Engineer: A methionine sits amid the helical site on our target, a GatB/YqeY domain-containing protein from Bacillota.

The target: MLKDRIYQDIVAAMKAKDKDKLSVLRMLKGSLQLENINKGKELTDDVVIDVISREIKQRKESIAEFTKGGREDLANETAKEIDILKAYLPEQLSEEEIEKIIDQVFASVAPTSAKDMGKVMKEVTPLVKGKADMSHVSALIKERLN

The starting minibinder, 72 residues: DDFDDLDKLSPEEALELMERRRPRAKKRNKKADKILKLFKETLADLRGGPVSPATARRTAANFARAFLRALQ

The predicted pose of the binder on its target:
């Protein structure tokens, strides 16, 4: 299970005295445990991937704010945290692979307008979950529904 | 309203907020107590490491929000 790997890597980071990784993984552990308590969900790999993706999204938003404010030092620190978190996600899909998945869903759903966005997203999301930036995937779908 | 600005609190301020809002023993809320205990453990971990201030504030806000929602 992915949660077990994360917990094992916390122990490994302590032994290696890897302060940066340890801090990020301890925060991730706290977020995972909060998800379990708050939503009553067992920490299956799908739930763990959801939490990691949310943590990365929040950090991308912080980087944009830091860059806008001229704080590239903080943006760079935050980017390093994202790199650590990405190690626990499945292999990311290439642009070509994402387009192919969208093509297959379009062939199946046969959407006719932007009203079908939710229907398309419902079918695409499980195929790309944790493997692609969902803002990017959403933008590609919107472009095609125009 | 107070919940909309939780991201503006330091982690220590978020802890103070949750401690102040914690029900007395006779009206215990087990879920809220678990969330507060977990936050204290996470905050102790954060103290020892190089975590960006923005990330720490967002994490603390998530805990505070969940705690306050558990109180209703």
């Amino acid at each position: 299970m992915l949660k077990d790997r994360i917990y094992q890597d916390i122990v490994a980071a302590m032994k290696a005295k890897d302060k940066d990784k340890l801090s990020v993984l301890r925060m991730l552990k706290g977020s995972l445990q909060l998800e379990n308590i708050n939503k009553g969900k067992e920490l299956t790999d799908d739930v763990v991937i959801d939490v990691i993706s949310r943590e990365i999204k929040q950090r991308k938003e912080s980087i944009a704010e830091f860059t806008k404010g001229g704080r590239e030092d903080l943006a760079n620190e935050t980017a390093k945290e994202i790199d650590i978190l990405k190690a626990y996600l499945p292999e990311q899909l290439s642009e070509e692979e994402i387009e192919k998945i969208i093509d297959q869903v379009f062939a199946s759903v046969a959407p006719t307008s932007a009203k079908d966005m939710g229907k398309v997203m419902k079918e695409v999301t499980p195929l790309v979950k944790g493997k692609a930036d969902m803002s990017h995937v959403s933008a590609l779908i919107k472009e095609r529904l125009n | 309203d107070d919940f909309d600005d939780l991201d503006k609190l330091s982690p220590e301020e978020a802890l103070e907020l949750m401690e102040r809002r914690r029900p007395r023993a006779k009206k215990r809320n087990k879920k809220a107590d678990k969330i507060l205990k977990l936050f204290k453990e996470t905050l102790a971990d954060l103290r020892g490491g190089p975590v960006s201030p923005a990330t720490a504030r967002r994490t603390a806000a998530n805990f505070a929000r969940a705690f306050l929602r558990a109180l209703q």

Analyst: All structures and outcomes here are computed, with nothing measured in an assay. That methionine, Met27, meets binder Leu46, Val51, Thr55 and Thr59. Each step makes substitutions in the best binder so far, the baseline, which changes only when a variant beats it.

Engineer: Start with L38N and N62E. Binder Leu38, on helix 2, rests against target Gln33, Leu34 and Ile37; Asn62, on helix 3, grazes target Leu34 and Gln58.

Analyst: Predicted affinity is lower. No reliable pose emerges, so the new contacts are unknown. A polar side chain may suit that greasy patch poorly.

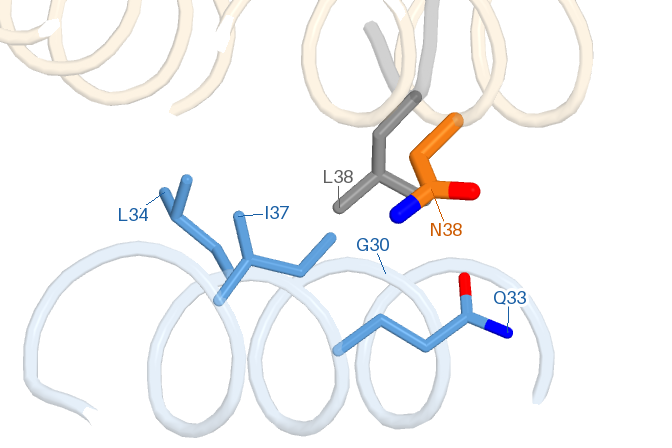
L38N beside target Gln33, Leu34 and Ile37, with the old side chain gray, the new orange and target residues blue. In every panel, a dashed line is a polar contact in that particular model; some don't hold up in repeat predictions, and the text doesn't count them.

Engineer: What about R24E, N29S and P50N? Of these, only the binder's loop residue Pro50 has steady contacts, with target Lys19 and Asp20.

Analyst: Predicted affinity is higher, making this the baseline. Asn50 hydrogen-bonds to target Asp20 and has a backbone hydrogen bond with Ser23. The other two still make no steady contact, so Asn50 is the likeliest contributor, though it isn't isolated.

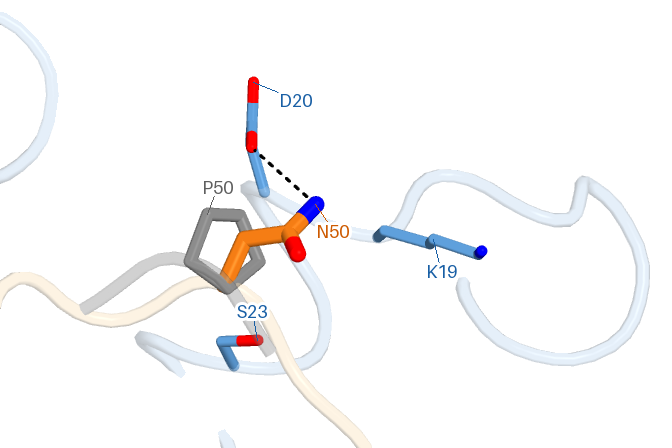
P50N with target Lys19, Asp20 and Ser23.

Engineer: Next, T42N and S52T. Binder Thr42, on helix 2, brushes target Gly30; Ser52, in the loop, has a backbone hydrogen bond with target Glu81.

Analyst: The pair is inferior by the score. Asn42 bonds to target Gln33 and Thr52 leans on Glu77, but the bonds to Glu81 from position 52 and Asp20 from Asn50 disappear. The loop may have shifted.

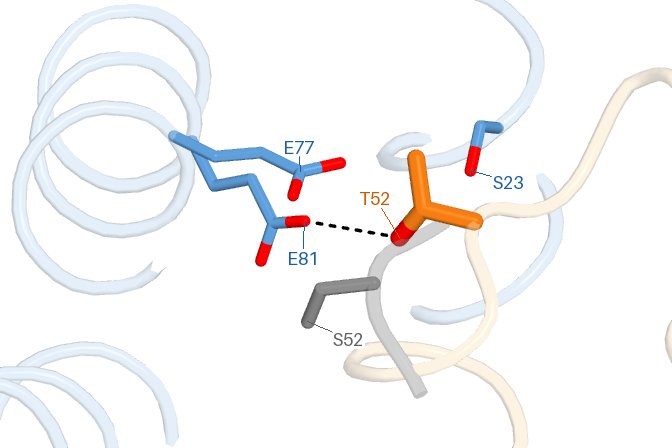
S52T with target Ser23, Glu77 and Glu81.

Engineer: And N50Y with S52R? Those loop residues hold target Asp20, Ser23 and Glu81.

Analyst: Predicted affinity comes out lower. Arg52 forms salt bridges with target Asp20, Glu77 and Glu81, while Tyr50 keeps only the Ser23 bond. Exposed salt bridges compete with water and may not repay the lost hydrogen bonds.

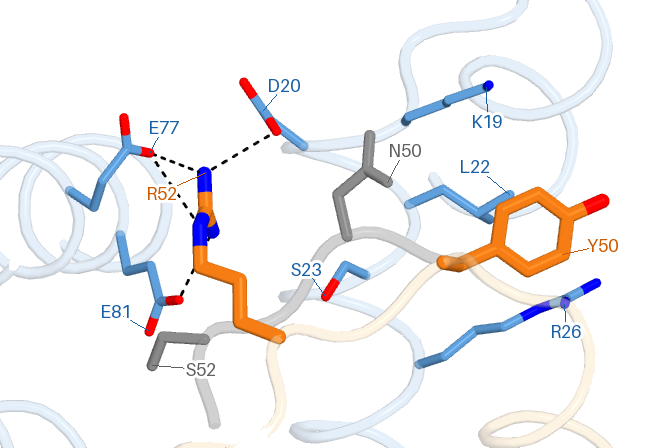
S52R and N50Y with target Asp20, Ser23, Glu77 and Glu81.

Engineer: Take L38V, D45E and F63M. Binder Leu38 covers target Gln33, Leu34 and Ile37; Asp45, on helix 2, meets Arg26; Phe63, on helix 3, covers Gly30 and Leu34.

Analyst: By the score, this is inferior. Glu45 gains a salt bridge with target Arg26, but Val38 and Met63 both lose Leu34. Uncovering that leucine plausibly outweighs the gain.

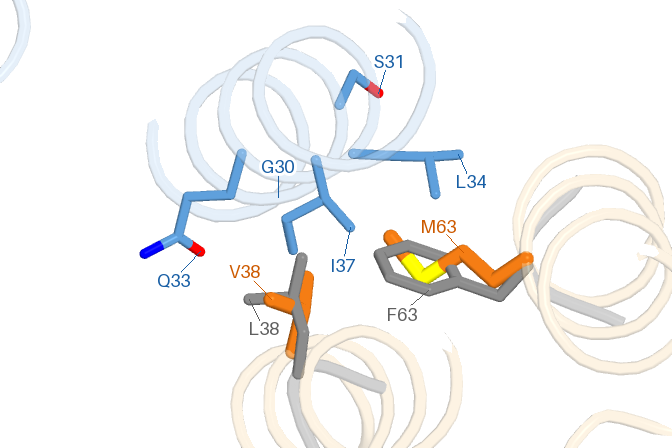
L38V and F63M with target Gly30, Gln33, Leu34 and Ile37.

Engineer: How about P23A in helix 1 and G48S in the loop? Neither binder residue touches the target steadily.

Analyst: Predicted affinity is essentially unchanged. The replacements make no steady contact either, which probably explains it.

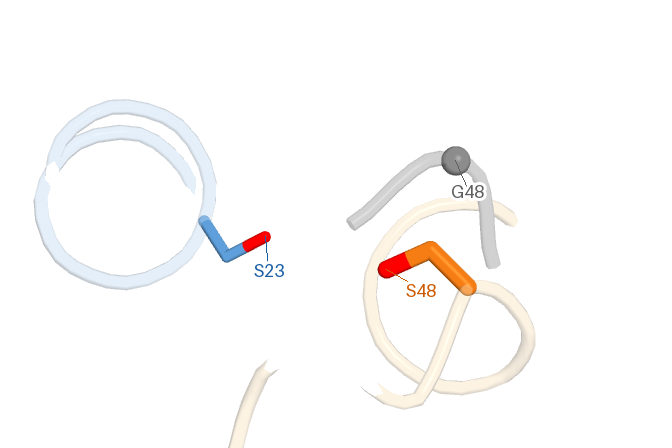
G48S with target Ser23.

Engineer: Now V51I and T55S. In this baseline, binder Val51 in the loop touches target Ser23, and Thr55 on helix 3 hydrogen-bonds to Glu81.

Analyst: This is superior by the score and becomes the baseline. Ile51 reaches target Ser23, Val24, Met27 and Glu81, while Ser55 bonds to both Arg59 and Glu81. Fuller packing and a better-placed hydroxyl could each contribute.

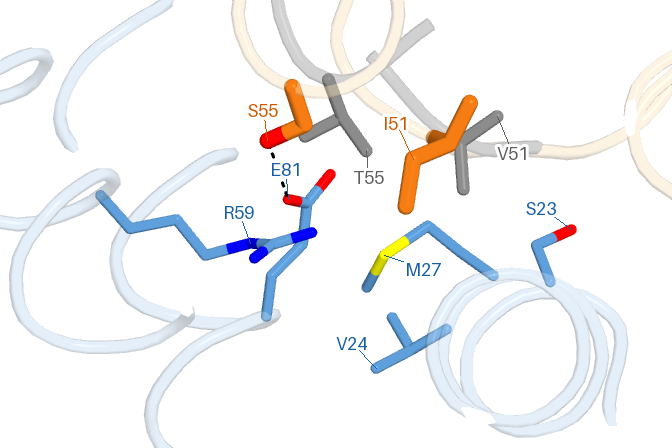
V51I and T55S with target Val24, Met27, Arg59 and Glu81.

Engineer: What of I51V with F63Y? Binder Ile51 has the contacts just described, and Phe63 lies over target Gly30 and Leu34.

Analyst: Together they give lower predicted affinity. Val51 loses target Val24 and Glu81, and binder Thr59 leaves Met27. Tyr63 keeps the ring's contacts and bonds to Gly30's backbone. Thinner packing may be responsible, but so may the cost of accommodating that hydroxyl.

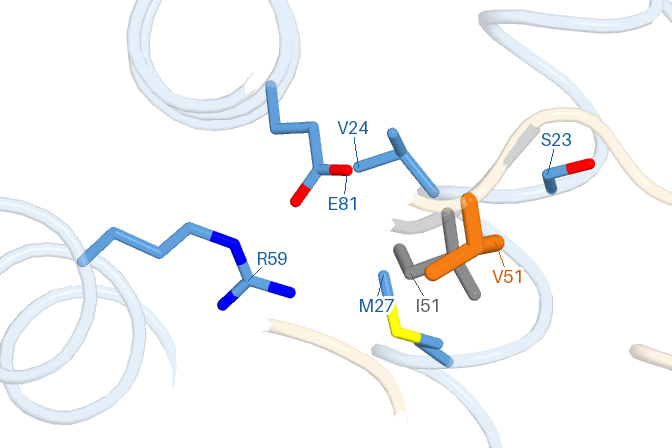
I51V with target Ser23, Val24, Met27 and Glu81.

Engineer: Consider L46F and S52D. Binder Leu46, on helix 2, sits against target Ser23 and Met27; Ser52 has its backbone bond with Glu81.

Analyst: Predicted affinity is far lower. Phe46 retains both partners and Asp52 adds target Phe66 and Thr78, but binder Asn50 loses its Ser23 bond and Ile51 leaves Met27. A carboxylate near target Glu81, or the bulkier ring, could displace the loop.

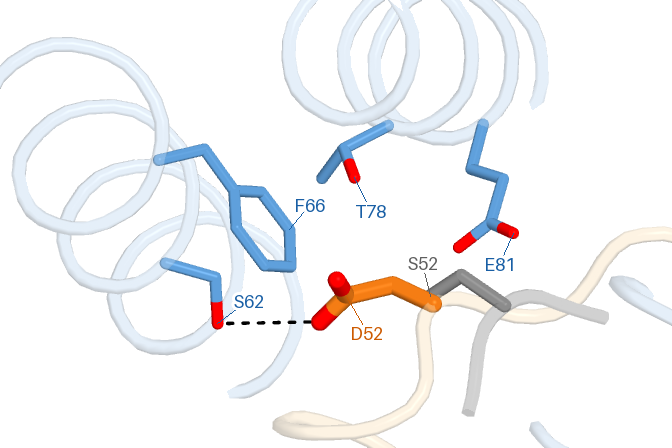
S52D with target Phe66, Thr78 and Glu81.

Engineer: Then D45E and R58Q. Binder Asp45 touches target Arg26; Arg58, on helix 3, hydrogen-bonds to target Ser62 and the backbone of target Gln58.

Analyst: Predicted affinity is higher, and both carry forward. Glu45 adds a backbone bond with target Arg26 and a salt bridge with Lys29, while binder Gln58 merely rests against target Gln58. Glutamate's reach may help, though it also appeared in an inferior combination.

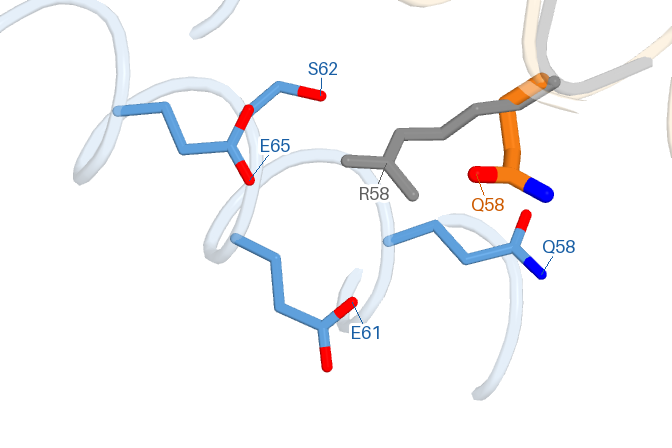
R58Q with target Gln58, Glu61, Ser62 and Glu65.

Engineer: What do Q58E and F63I do? Binder Gln58 meets its target namesake, and Phe63 covers target Gly30 and Leu34.

Analyst: The result is inferior by the score. Glu58 keeps its contact, but Ile63 only skims target Leu34, and binder Ser55 loses Arg59. Glycine leaves a flat surface that a ring probably covers better.

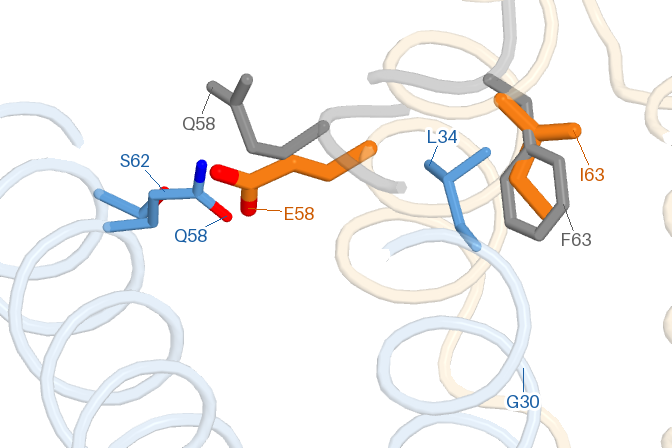
F63I and Q58E with target Gly30, Leu34, Gln58 and Ser62.

Engineer: Try E45Y, S55E and A66Q. Binder Glu45 holds target Arg26 and Lys29; Ser55 meets Met27, Arg59 and Glu81; Ala66, on helix 3, touches Leu34.

Analyst: Here predicted affinity is much lower. Tyr45 loses the salt bridge, and Gln66 adds a bond to target Asn38. Glu55 bonds to target Gln58 and Ser62, abandoning Met27 and Glu81. Repulsion from Glu81 is a plausible cause.

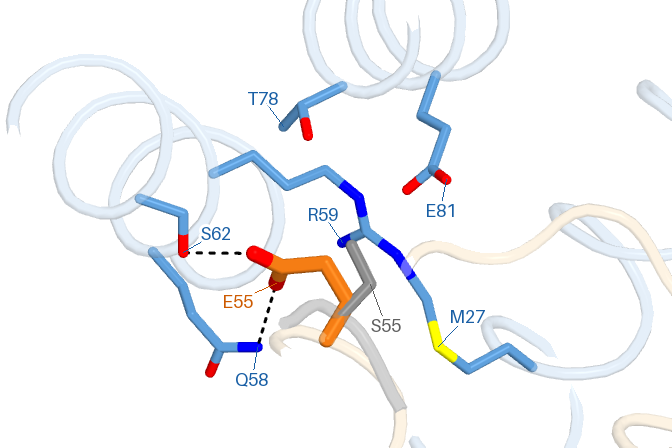
S55E with target Met27, Gln58, Arg59, Ser62 and Glu81.

Engineer: And E45D with S55L, replacing the same binder partners of target Lys29, Arg59 and Glu81?

Analyst: That is far inferior by the score. Asp45 loses target Lys29; Leu55 presses against Met27 and Arg59 without hydrogen bonding. Since earlier baselines carried Asp45, the likelier problem is a bulky nonpolar group between charged target residues.

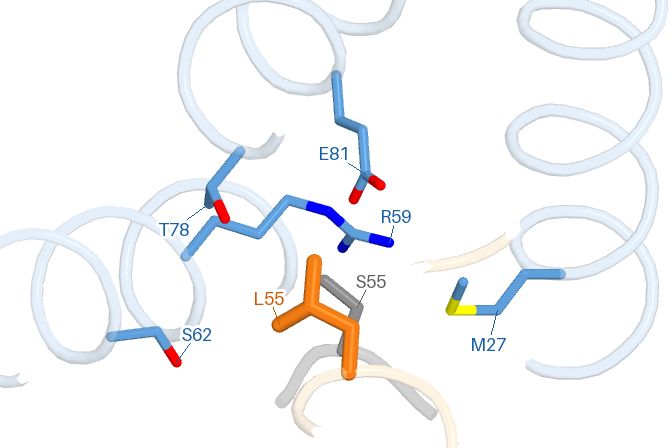
S55L with target Met27, Arg59 and Glu81.

Engineer: Next come L46S and F63W. Binder Leu46 now touches target Ser23, Arg26 and Met27; Phe63 still covers Gly30 and Leu34.

Analyst: Predicted affinity ends up lower. Ser46 hardly reaches target Arg26. Trp63 keeps its partners, but binder Leu38 loses Leu34. Serine may be too small, tryptophan too large, or both.

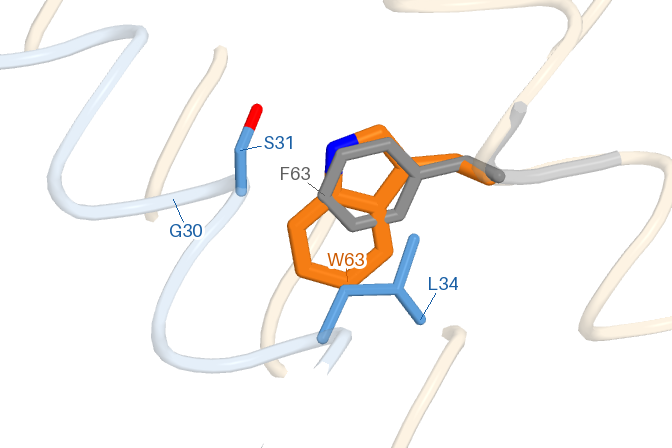
F63W with target Gly30, Ser31 and Leu34.

Engineer: What about A56H and A66I on helix 3? Binder Ala56 grazes target Met27, and Ala66 touches Leu34.

Analyst: The score stays about level. His56 has no steady contact, while Ile66 adds target Asn38. These seem to be tolerant edge positions.

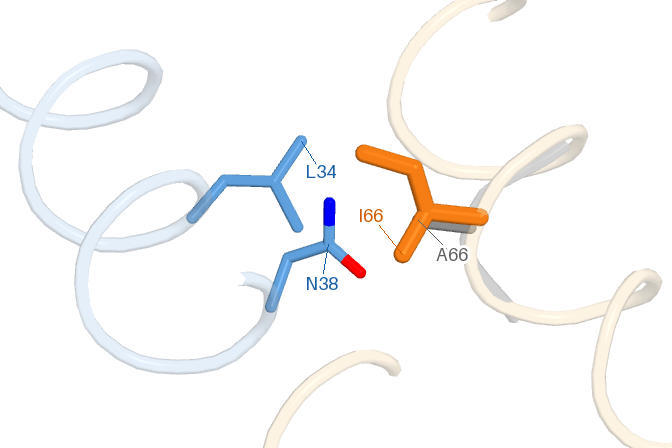
A66I with target Leu34 and Asn38.

Engineer: Now N50P, S55T and Q58R. Binder Asn50 bonds to target Asp20 and Ser23, Ser55 to Arg59 and Glu81, and Gln58 touches target Gln58.

Analyst: Restoring these starting residues gives lower predicted affinity. Arg58 regains target Ser62, but Pro50 loses the Asp20 bond and Thr55 the Arg59 bond. Those two bonds may matter more.

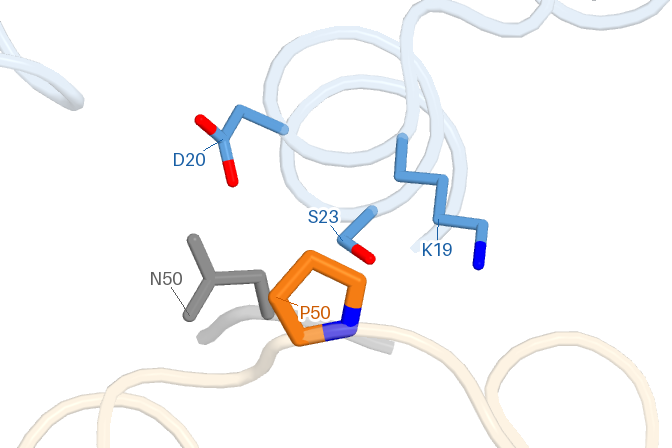
N50P with target Lys19, Asp20 and Ser23.

Engineer: How do T42N and S52T fare on this baseline? Binder Thr42 skims target Arg26 and Gly30; Ser52 retains its backbone bond with Glu81.

Analyst: Predicted affinity hardly moves. Asn42 stays marginal, and binder Glu45 switches its salt bridge from target Lys29 to Arg26. Thr52 touches target Glu77 and Thr78 and now keeps the Glu81 bond, perhaps explaining why the earlier penalty is absent.

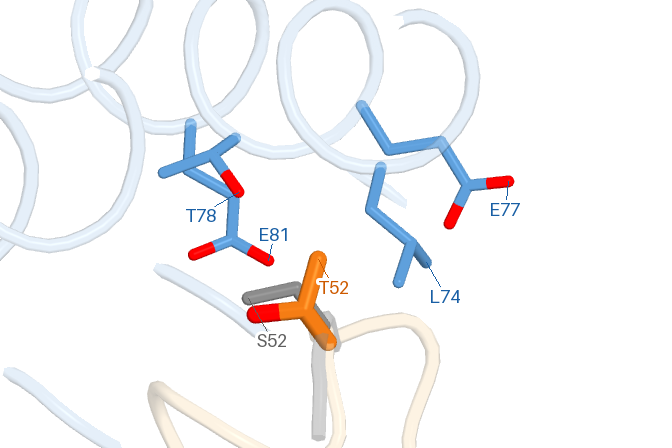
S52T with target Glu77, Thr78 and Glu81.

Engineer: Take L38F and I51E. Binder Leu38 meets target Gln33 and Leu34; Ile51 meets Ser23, Val24 and Met27.

Analyst: They are comparable to the baseline by the score. Phe38 trades target Leu34 for Ile37. Glu51 loses Val24 but keeps Met27 and hydrogen-bonds to Ser23, which may compensate.

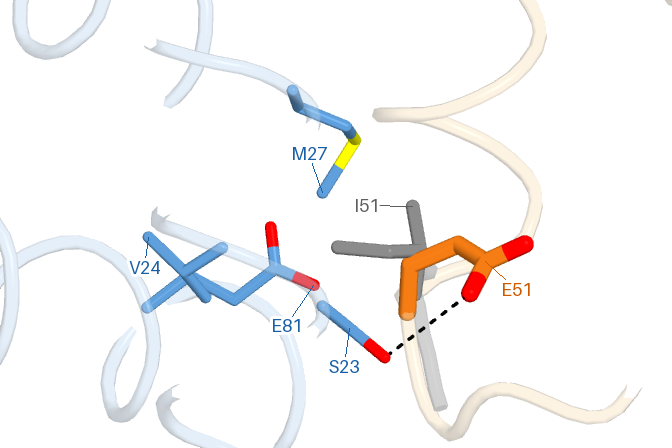
I51E with target Ser23, Val24, Met27 and Glu81.

Engineer: And E45Y with Q58N? Binder Glu45 holds target Arg26 and Lys29, and Gln58 rests on target Gln58.

Analyst: Predicted affinity is about the same. Tyr45 only lies against target Arg26, while Asn58 adds a bond to Ser62. The salt bridge thus looks dispensable, and the earlier large drop with Tyr45 points more toward Glu55.

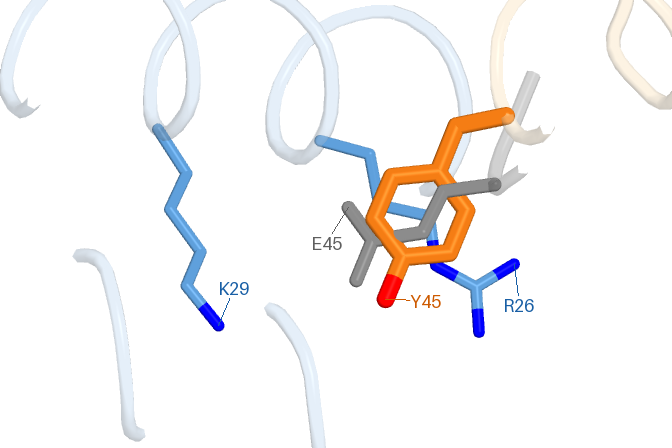
E45Y with target Arg26 and Lys29.

Engineer: Which design is best overall?

Analyst: The baseline carrying R24E, N29S, D45E, P50N, V51I, T55S and R58Q. Its predicted affinity is far higher than the start's, and its modelled interface is confident.

Its sequence: DDFDDLDKLSPEEALELMERRRPEAKKRSKKADKILKLFKETLAELRGGNISPASARQTAANFARAFLRALQ

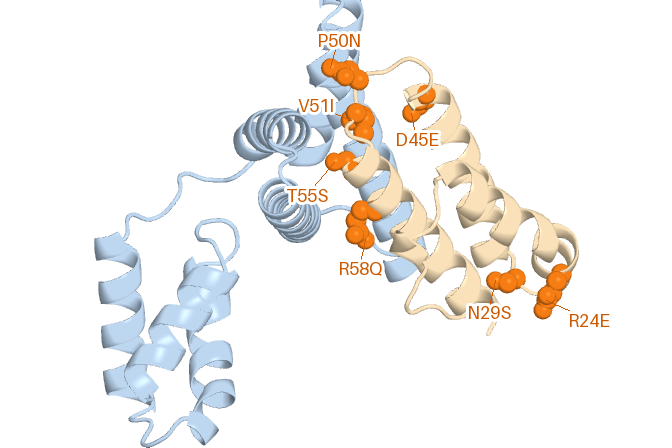
The final complex, with the target pale blue, the binder pale orange and side chains that differ from the start as orange spheres.

Engineer: So what does this target want?

Analyst: The predictions favor nonpolar cover on target Met27 and Leu34. On the binder, that means leucine at 46, phenylalanine at 63 and a sizeable hydrophobic residue at 38. Isoleucine suits 51, although glutamate is tolerated alongside Phe38.

They also favor small polar partners: binder Asn50 for target Asp20, Ser52 for Glu81, and Ser55 between Arg59 and Glu81. Binder Glu45 and Gln58 work well together but look replaceable, as do the alanines at 56 and 66.

Avoid bulk or negative charge at 55, charged residues at 52, and changes that shrink 38 or replace Leu46 or Phe63. Each comes with lower predicted affinity, though always alongside other substitutions, so individual blame remains an inference.